Biochemist: The target is the cyclic-phosphate processing Receiver domain-containing protein from the Parcubacteria group, possibly one domain of it. Its sequence: MKIFLDDQAWGDVREARVPRGWRVAVNFAEFKALIEESYETGDKVEAISFDNDLGEGSGELIEGVEIMKWLSERYPEIFRPEVEITVHSENVEAKRNMLGKIKFWQERVDELIAAKDRPDPWNELKVK
The binder is an 82-residue minibinder, which starts as: SEEELRELKEVLKEIILDRFRSFTDKGLEEFREAVEKIVKEYLEKIEKAKSVKEALKAIMDFRNQIRKLGEYIKEVREAEEQ

Here is the predicted structure of the unmutated complex.
């Protein structure tokens, strides 16, 4: 699964902006749903392209920080080097800042995975 | 940076709270006080951490404490079934 997160990727604009074969999320809720679908179906996430101007077209503001935190707490393995994470913003400074935050989480992926250690030790115990 | 440390703390505290919710959903009421004590201790240690390294050490120590408590719970339950 390859995910293109862009609040301006609607209708005819979608075909012009989104690479062929990529799934589109126009807000945080749709992004979460695609990630959950990936884990449910076994269609592993291979790439994510972020837009750091997200929120103006959807009626819901998305901050890249909140997405990164949600991934780090829920699905930290997305930050493994096998997943290509890019930013498709034309704003050079915003792109650099977001790539810096991505790198922060990528550098800590093994620790985050270890911290989330699954299953919990009581999962196999019977409830009395 | 200080911003990155703050963001990391928020993530690590949510990991701890998720484990507590998983425990409470299991209905192991007789062990609740012990788990809650560990949860509260490590939520505070994460909040007070002054570096990324310190915060990451705290979550790993939490993970070890929860694993040890889980092993104890399992031993108690196995003894009760005999």
């Amino acid at each position: 699964m390859k995910i293109f997160l862009d609040d301006q990727a609607w209708g005819d604009v979608r075909e012009a902006r989104v690479p062929r074969g990529w799934r589109v999320a126009v807000n945080f809720a749709e992004f979460k749903a695609l990630i959950e679908e990936s884990y449910e179906t076994g269609d592993k996430v291979e790439a994510i392209s972020f837009d750091n101007d997200l929120g103006e077209g959807s009626g819901e503001l998305i901050e890249g920080v909140e997405i990164m935190k949600w991934l780090s707490e829920r699905y930290p393995e997305i930050f493994r080097p096998e997943v290509e994470i890019t930013v498709h913003s034309e704003n050079v400074e915003a792109k650099r800042n977001m790539l810096g935050k991505i790198k922060f989480w990528q550098e800590r992926v093994d620790e985050l995975i270890a911290a989330k250690d699954r299953p919990d030790p009581w999962n196999e115990l019977k409830v009395k | 940076s200080e911003e990155e440390l703050r963001e990391l703390k928020e993530v690590l505290k949510e990991i701890i709270l998720d484990r507590f919710r998983s425990f409470t959903d299991k209905g192991l009421e007789e062990f609740r006080e012990a788990v809650e004590k560990i949860v509260k201790e490590y939520l505070e240690k994460i909040e007070k951490a002054k570096s990324v390294k310190e915060a990451l050490k705290a979550i790993m120590d939490f993970r070890n404490q929860i694993r040890k408590l889980g092993e104890y719970i399992k031993e108690v339950r196995e003894a009760e079934e005999q």
Where do the two meet?

Structural biologist: The structures and the rankings here are all computed; nothing has been measured. In the model, the binder's helices 1 and 3 lie against the target's helices around K69, K101, F104, W105 and W122, and against loop residues such as D117 and D120. The site mixes lysines, acidic residues and exposed aromatics.

Biochemist: Take E10->D/M60->S first. On the parent sequence, E10 in helix 1 forms a salt bridge with the target's K69, and M60 in helix 3 rests on A114. What happens?

Structural biologist: The design ranks about level with the parent sequence, which stays. D10 keeps the salt bridge to K69, while S60 has no steady contact. The small contact at A114 may matter little, though a gain at one position could mask a loss at the other.

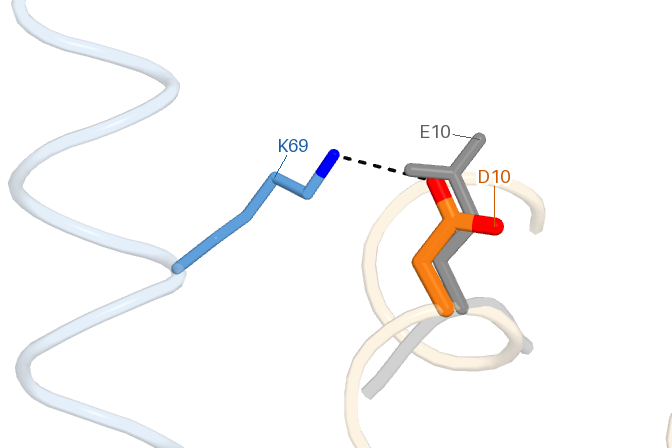
Design E10->D/M60->S, close-up at position 10: old side chain gray, new one orange, the target's K69 blue. Throughout, dashed lines are the polar contacts of just the one model drawn; the text counts only contacts that most of the models share.

Biochemist: Next is F23->Y/L56->P. F23, in helix 1, sits against W122, and L56, in helix 3, against E111.

Structural biologist: This is a poorer predicted binder, so the parent sequence stands. Y23 still covers W122 and P56 still meets E111, but R19 loses its salt bridge with D120. Proline tends to disrupt helices, which may be the cause; the pair doesn't isolate it.

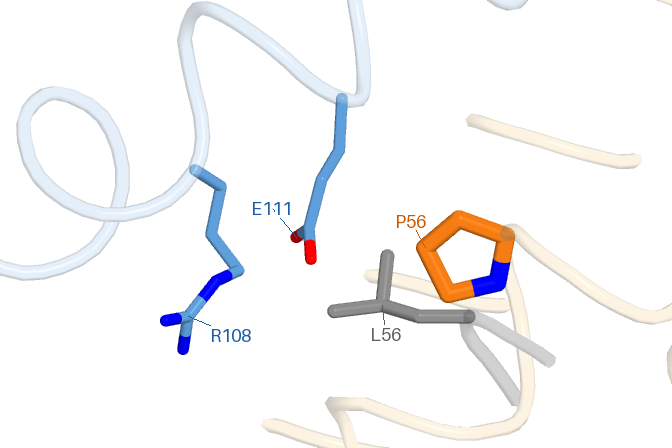
Design F23->Y/L56->P, close-up of L56->P with the target's R108 and E111.

Biochemist: Then E7->D/E80->D. E7, in helix 1, pairs with K101 and lies along V65 and K69. E80, near the end of helix 3, pairs with K128.

Structural biologist: Predicted binding is stronger, and both substitutions are carried forward. D7 now forms its salt bridge with K69 and touches W105, whereas D80 has no steady contact. The shorter acid at position 7 may suit K69 better, but the two changes were not separated.

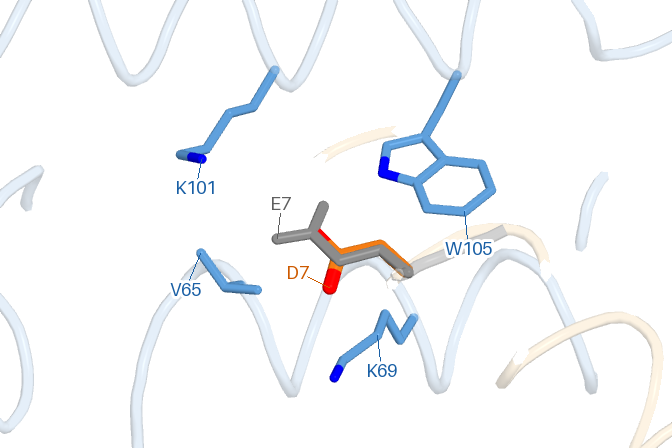
Design E7->D/E80->D, close-up of E7->D with the target's V65, K69, K101 and W105.

Biochemist: E10->D returns, now with K26->Y. E10 pairs with K69 but lies near the acidic E66. K26, late in helix 1, lies against W122.

Structural biologist: The design ranks better and becomes the parent sequence. D10 holds K69 without the close approach to E66. Y26 covers W122 and N123 and hydrogen-bonds to N123. An aromatic ring is a natural partner for tryptophan, so tyrosine probably contributes, though credit can't be divided.

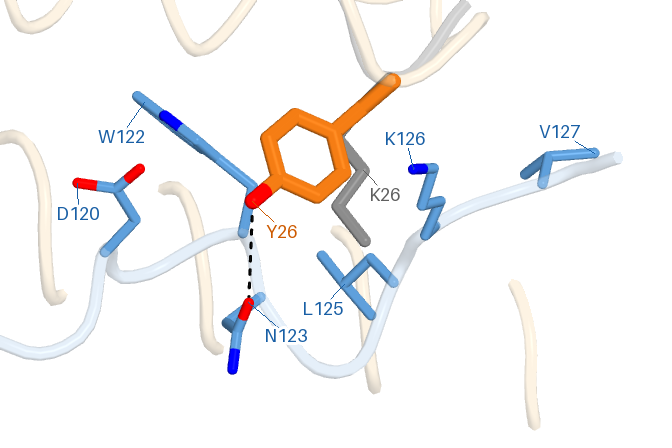
Design E10->D/K26->Y, close-up of K26->Y with the target's D120, W122, N123, L125, K126 and V127.

Biochemist: What about L56->K/I59->V? Both are in helix 3: L56 sits by E111, and I59 by A115.

Structural biologist: It is computed to be strongly unfavorable, and the parent sequence is kept. The model can't place this binder reliably, so there are no new contacts to interpret. A lysine near E111 might look attractive on charge alone; the contacts don't explain the size of the drop.

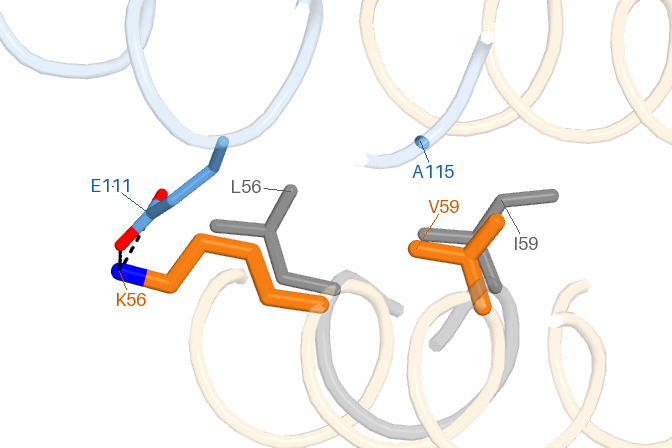
Design L56->K/I59->V, close-up of both positions with the target's E111 and A115.

Biochemist: D7->K/Y26->S alters two helix 1 positions. D7 pairs with K69 and touches W105; Y26 covers W122 and N123, with a hydrogen bond to N123.

Structural biologist: This one ranks far worse and is dropped. Again the binding position is too uncertain to read contacts from. K7 would bring positive charge toward lysines, and S26 is too small to replace an aromatic ring; either could hurt.

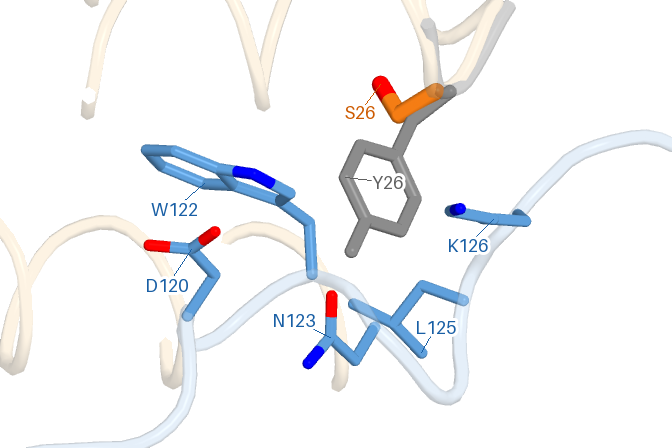
Design D7->K/Y26->S, close-up of Y26->S with the target's D120, W122, N123, L125 and K126.

Biochemist: Now K74->R alone, in helix 3. K74 lies against L125.

Structural biologist: Predicted binding is essentially unchanged, so the parent sequence remains. R74 makes only marginal contact with L125, and I15 loses its contact with K116. Since the positive charge is kept, the swap is a mild one.

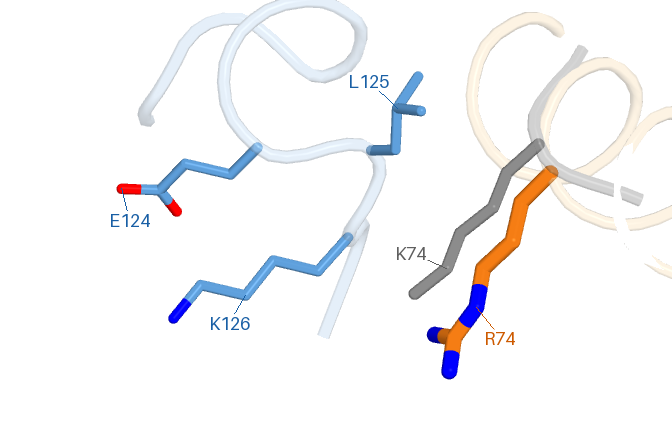
Design K74->R, close-up with the target's E124, L125 and K126.

Biochemist: I15->L/R63->Q is next. I15, in helix 1, touches K116; R63, in helix 3, makes a salt bridge with D117.

Structural biologist: It is expected to hurt, and neither substitution is kept. L15 shifts to E73. Q63 hydrogen-bonds to the backbone of A115 and touches R118, but R63's salt bridge is gone, and so is R67's with D117. Losing charge opposite D117 is a plausible reason, not an isolated one.

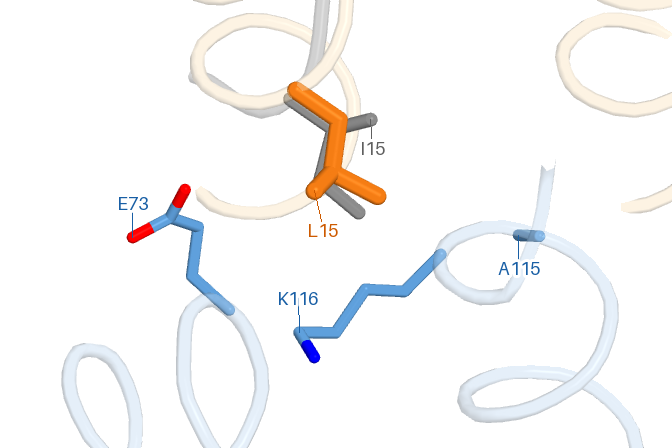
Design I15->L/R63->Q, close-up of I15->L with the target's E73, A115 and K116.

Biochemist: G70->R places a long, charged side chain in helix 3, where glycine makes only slight contact with L125.

Structural biologist: This is a better predicted binder, and R70 joins the parent sequence. It reaches P121, E124 and L125 and forms a salt bridge with E124. As the only substitution, it owns the gain, probably through added contact and matched charge.

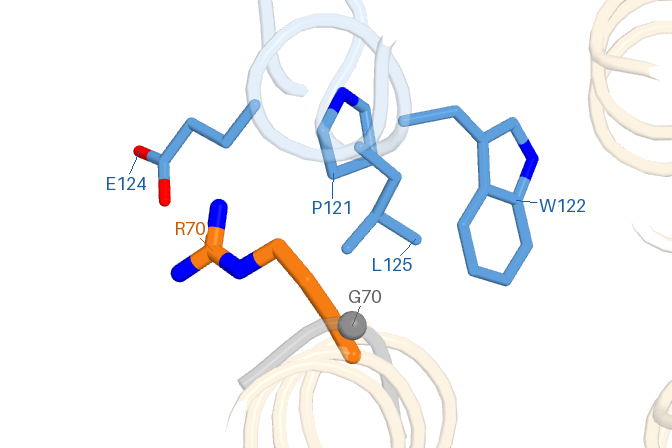
Design G70->R, close-up with the target's P121, W122, E124 and L125.

Biochemist: R67->H, also in helix 3, changes a residue whose salt bridge is with D117.

Structural biologist: It ranks about the same, and the parent sequence stays. H67 still meets D117, now through a hydrogen bond. I66 gains P121 while I15 loses K116. Keeping a polar partner for D117 may be enough here.

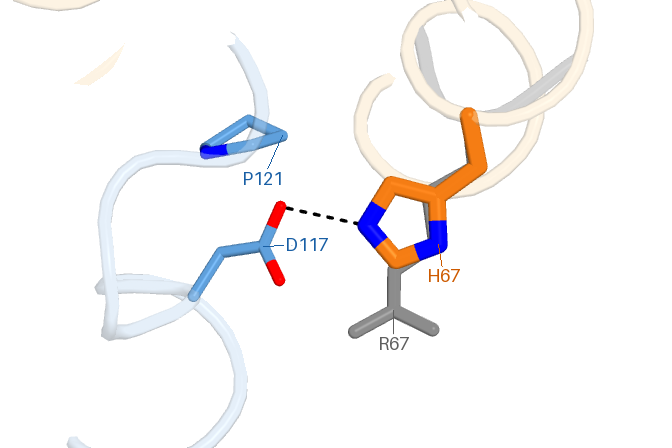
Design R67->H, close-up with the target's D117 and P121.

Biochemist: Consider E4->H/L8->A, on helix 1. E4 lies against F104, and L8 against F104 and W105.

Structural biologist: Predicted binding is much weaker, so both are rejected. H4 and A8 still touch F104, but A8 no longer reaches W105, and D7 swaps its salt bridge from K69 to K101. Alanine's smaller nonpolar surface is a likely contributor; histidine's share is unknown.

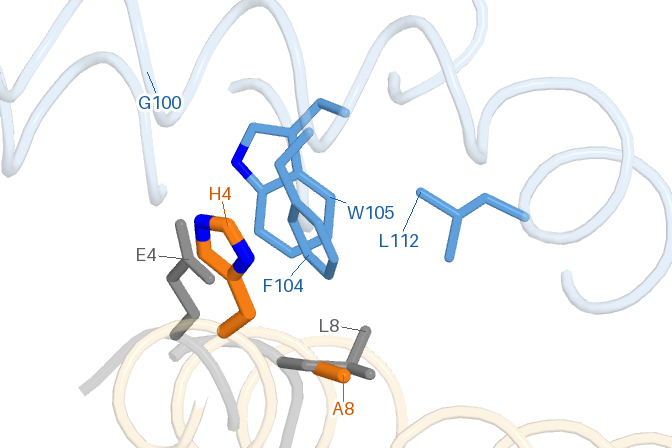
Design E4->H/L8->A, close-up of both positions with the target's G100, F104, W105 and L112.

Biochemist: D7->E/L56->N restores the original acid at position 7, where D7 pairs with K69 and touches W105. L56 still sits by E111.

Structural biologist: The design ranks far worse, and the parent sequence stands. E7 pairs with K101 instead of K69, still touching W105. N56 hydrogen-bonds to E111, and L8 loses W105. That fits a preference for aspartate at 7 and a nonpolar residue at 56, without showing which matters more.

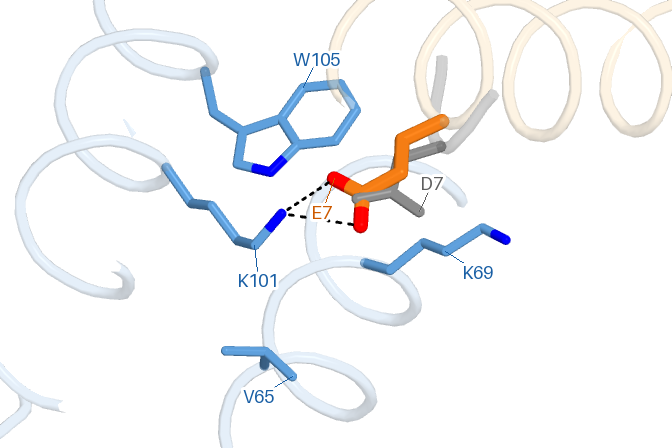
Design D7->E/L56->N, close-up of D7->E with the target's V65, K69, K101 and W105.

Biochemist: D10->R, by itself, reverses the charge of the residue paired with K69.

Structural biologist: It is computed to be unfavorable, and D10 stays. R10 finds a salt bridge with E66, but sits close to K69 with like charge. That repulsion, along with the lost K69 pair, probably outweighs the new partner.

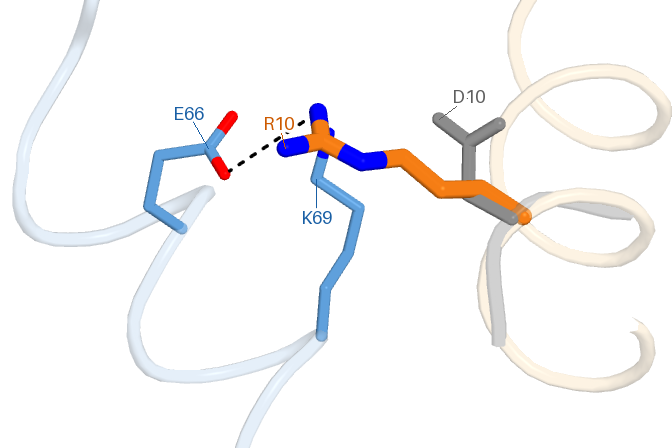
Design D10->R, close-up with the target's E66 and K69.

Biochemist: R77->L is another single change, near the end of helix 3. The side chain of R77 hydrogen-bonds to the backbone of L125.

Structural biologist: The ranking hardly moves, so the parent sequence is retained. L77 makes only faint contact with L125, and Y26 trades its hydrogen bond with N123's side chain for one to its backbone. R77's hydrogen bond seems to add little.

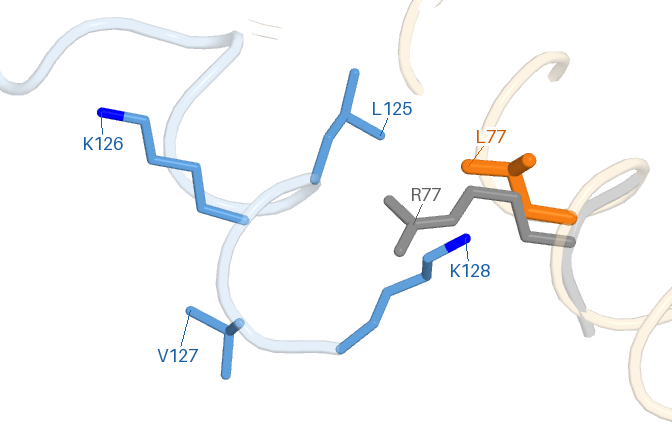
Design R77->L, close-up with the target's L125, K126, V127 and K128.

Biochemist: R70->E/E71->A comes next. R70 pairs with E124 and covers P121 and L125; its neighbor E71 lies near E124 with like charge.

Structural biologist: This design ranks worse, and the parent sequence keeps R70 and E71. E70 pairs with R118 and still touches L125, but it now faces E124 with like charge and loses P121. A71 has no steady contact. The reversed charge at 70 is the likelier culprit, given what G70->R gained alone.

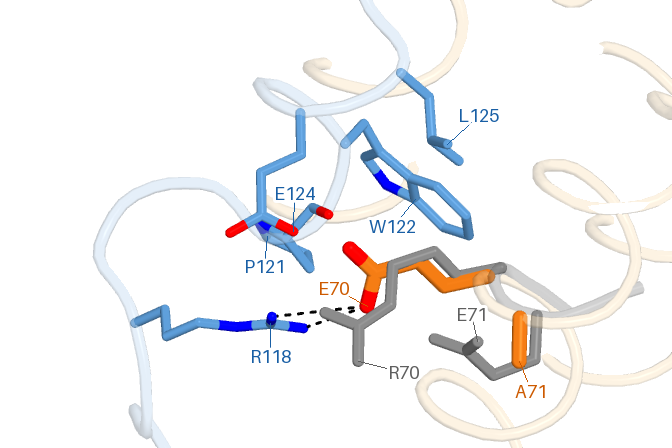
Design R70->E/E71->A, close-up of both positions with the target's R118, P121, W122, E124 and L125.

Biochemist: Finally, Y26->N/R67->Y. Y26 covers W122, N123 and K126 and hydrogen-bonds to N123; R67 pairs with D117.

Structural biologist: Predicted binding is weaker, and the parent sequence is unchanged. N26 touches only K126, while Y67 hydrogen-bonds to D117 and reaches P121. Losing the ring over W122 is a reasonable suspect, though the pair leaves it unproven.

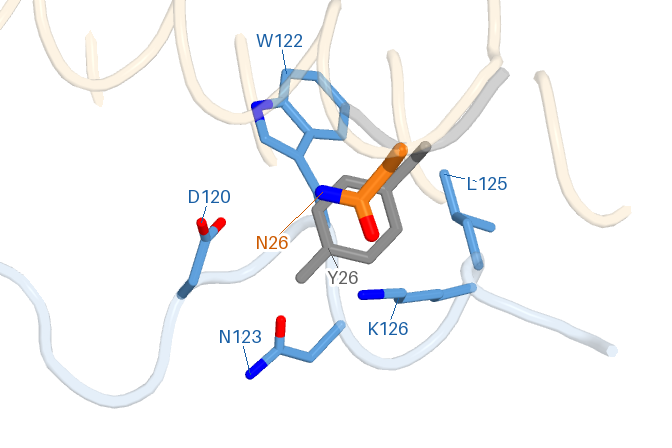
Design Y26->N/R67->Y, close-up of Y26->N with the target's D120, W122, N123, L125 and K126.

Biochemist: Which design is best overall?

Structural biologist: The one carrying E7->D, E10->D, K26->Y, G70->R and E80->D. It is a far better predicted binder than the starting design. Its sequence: SEEELRDLKDVLKEIILDRFRSFTDYGLEEFREAVEKIVKEYLEKIEKAKSVKEALKAIMDFRNQIRKLREYIKEVREADEQ

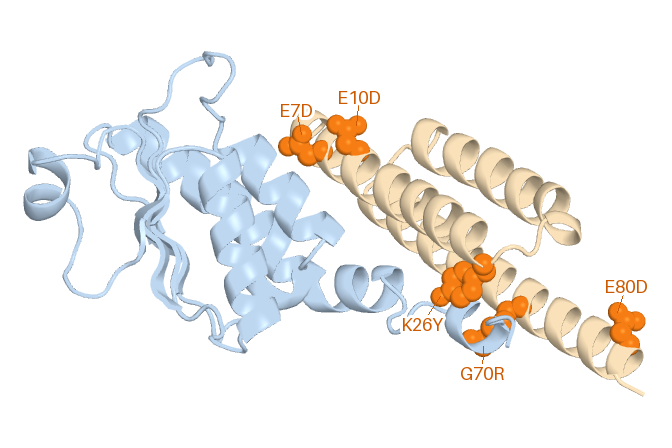
The whole final complex, target pale blue and binder pale orange, with the side chains that differ from the start as orange spheres.

Biochemist: What, then, does this target want from a binder?

Structural biologist: The predictions favor matching each patch's chemistry. Opposite K69, they favor acids at 7 and 10. Reversing 10 alone hurts; at 7, aspartate looks better than glutamate or lysine, but always alongside another change. Over F104 and W105, a large nonpolar residue such as L8 seems wise. Over W122 and N123, position 26 favors tyrosine to lysine, serine or asparagine, again only in paired tests.

In helix 3, arginine at 70 has the clearest support, reaching E124, P121 and L125. R63 probably helps by facing D117, while 67 tolerates histidine. Leucine at 56 is the safest choice, since proline, lysine and asparagine all appear in poorer designs. Positions 74 and 77 have more freedom, at least for the single swaps tried.

What to avoid is positive charge near K69, negative charge near E124, and small or polar replacements where the binder covers an aromatic. Whether any of these designs really binds remains unknown.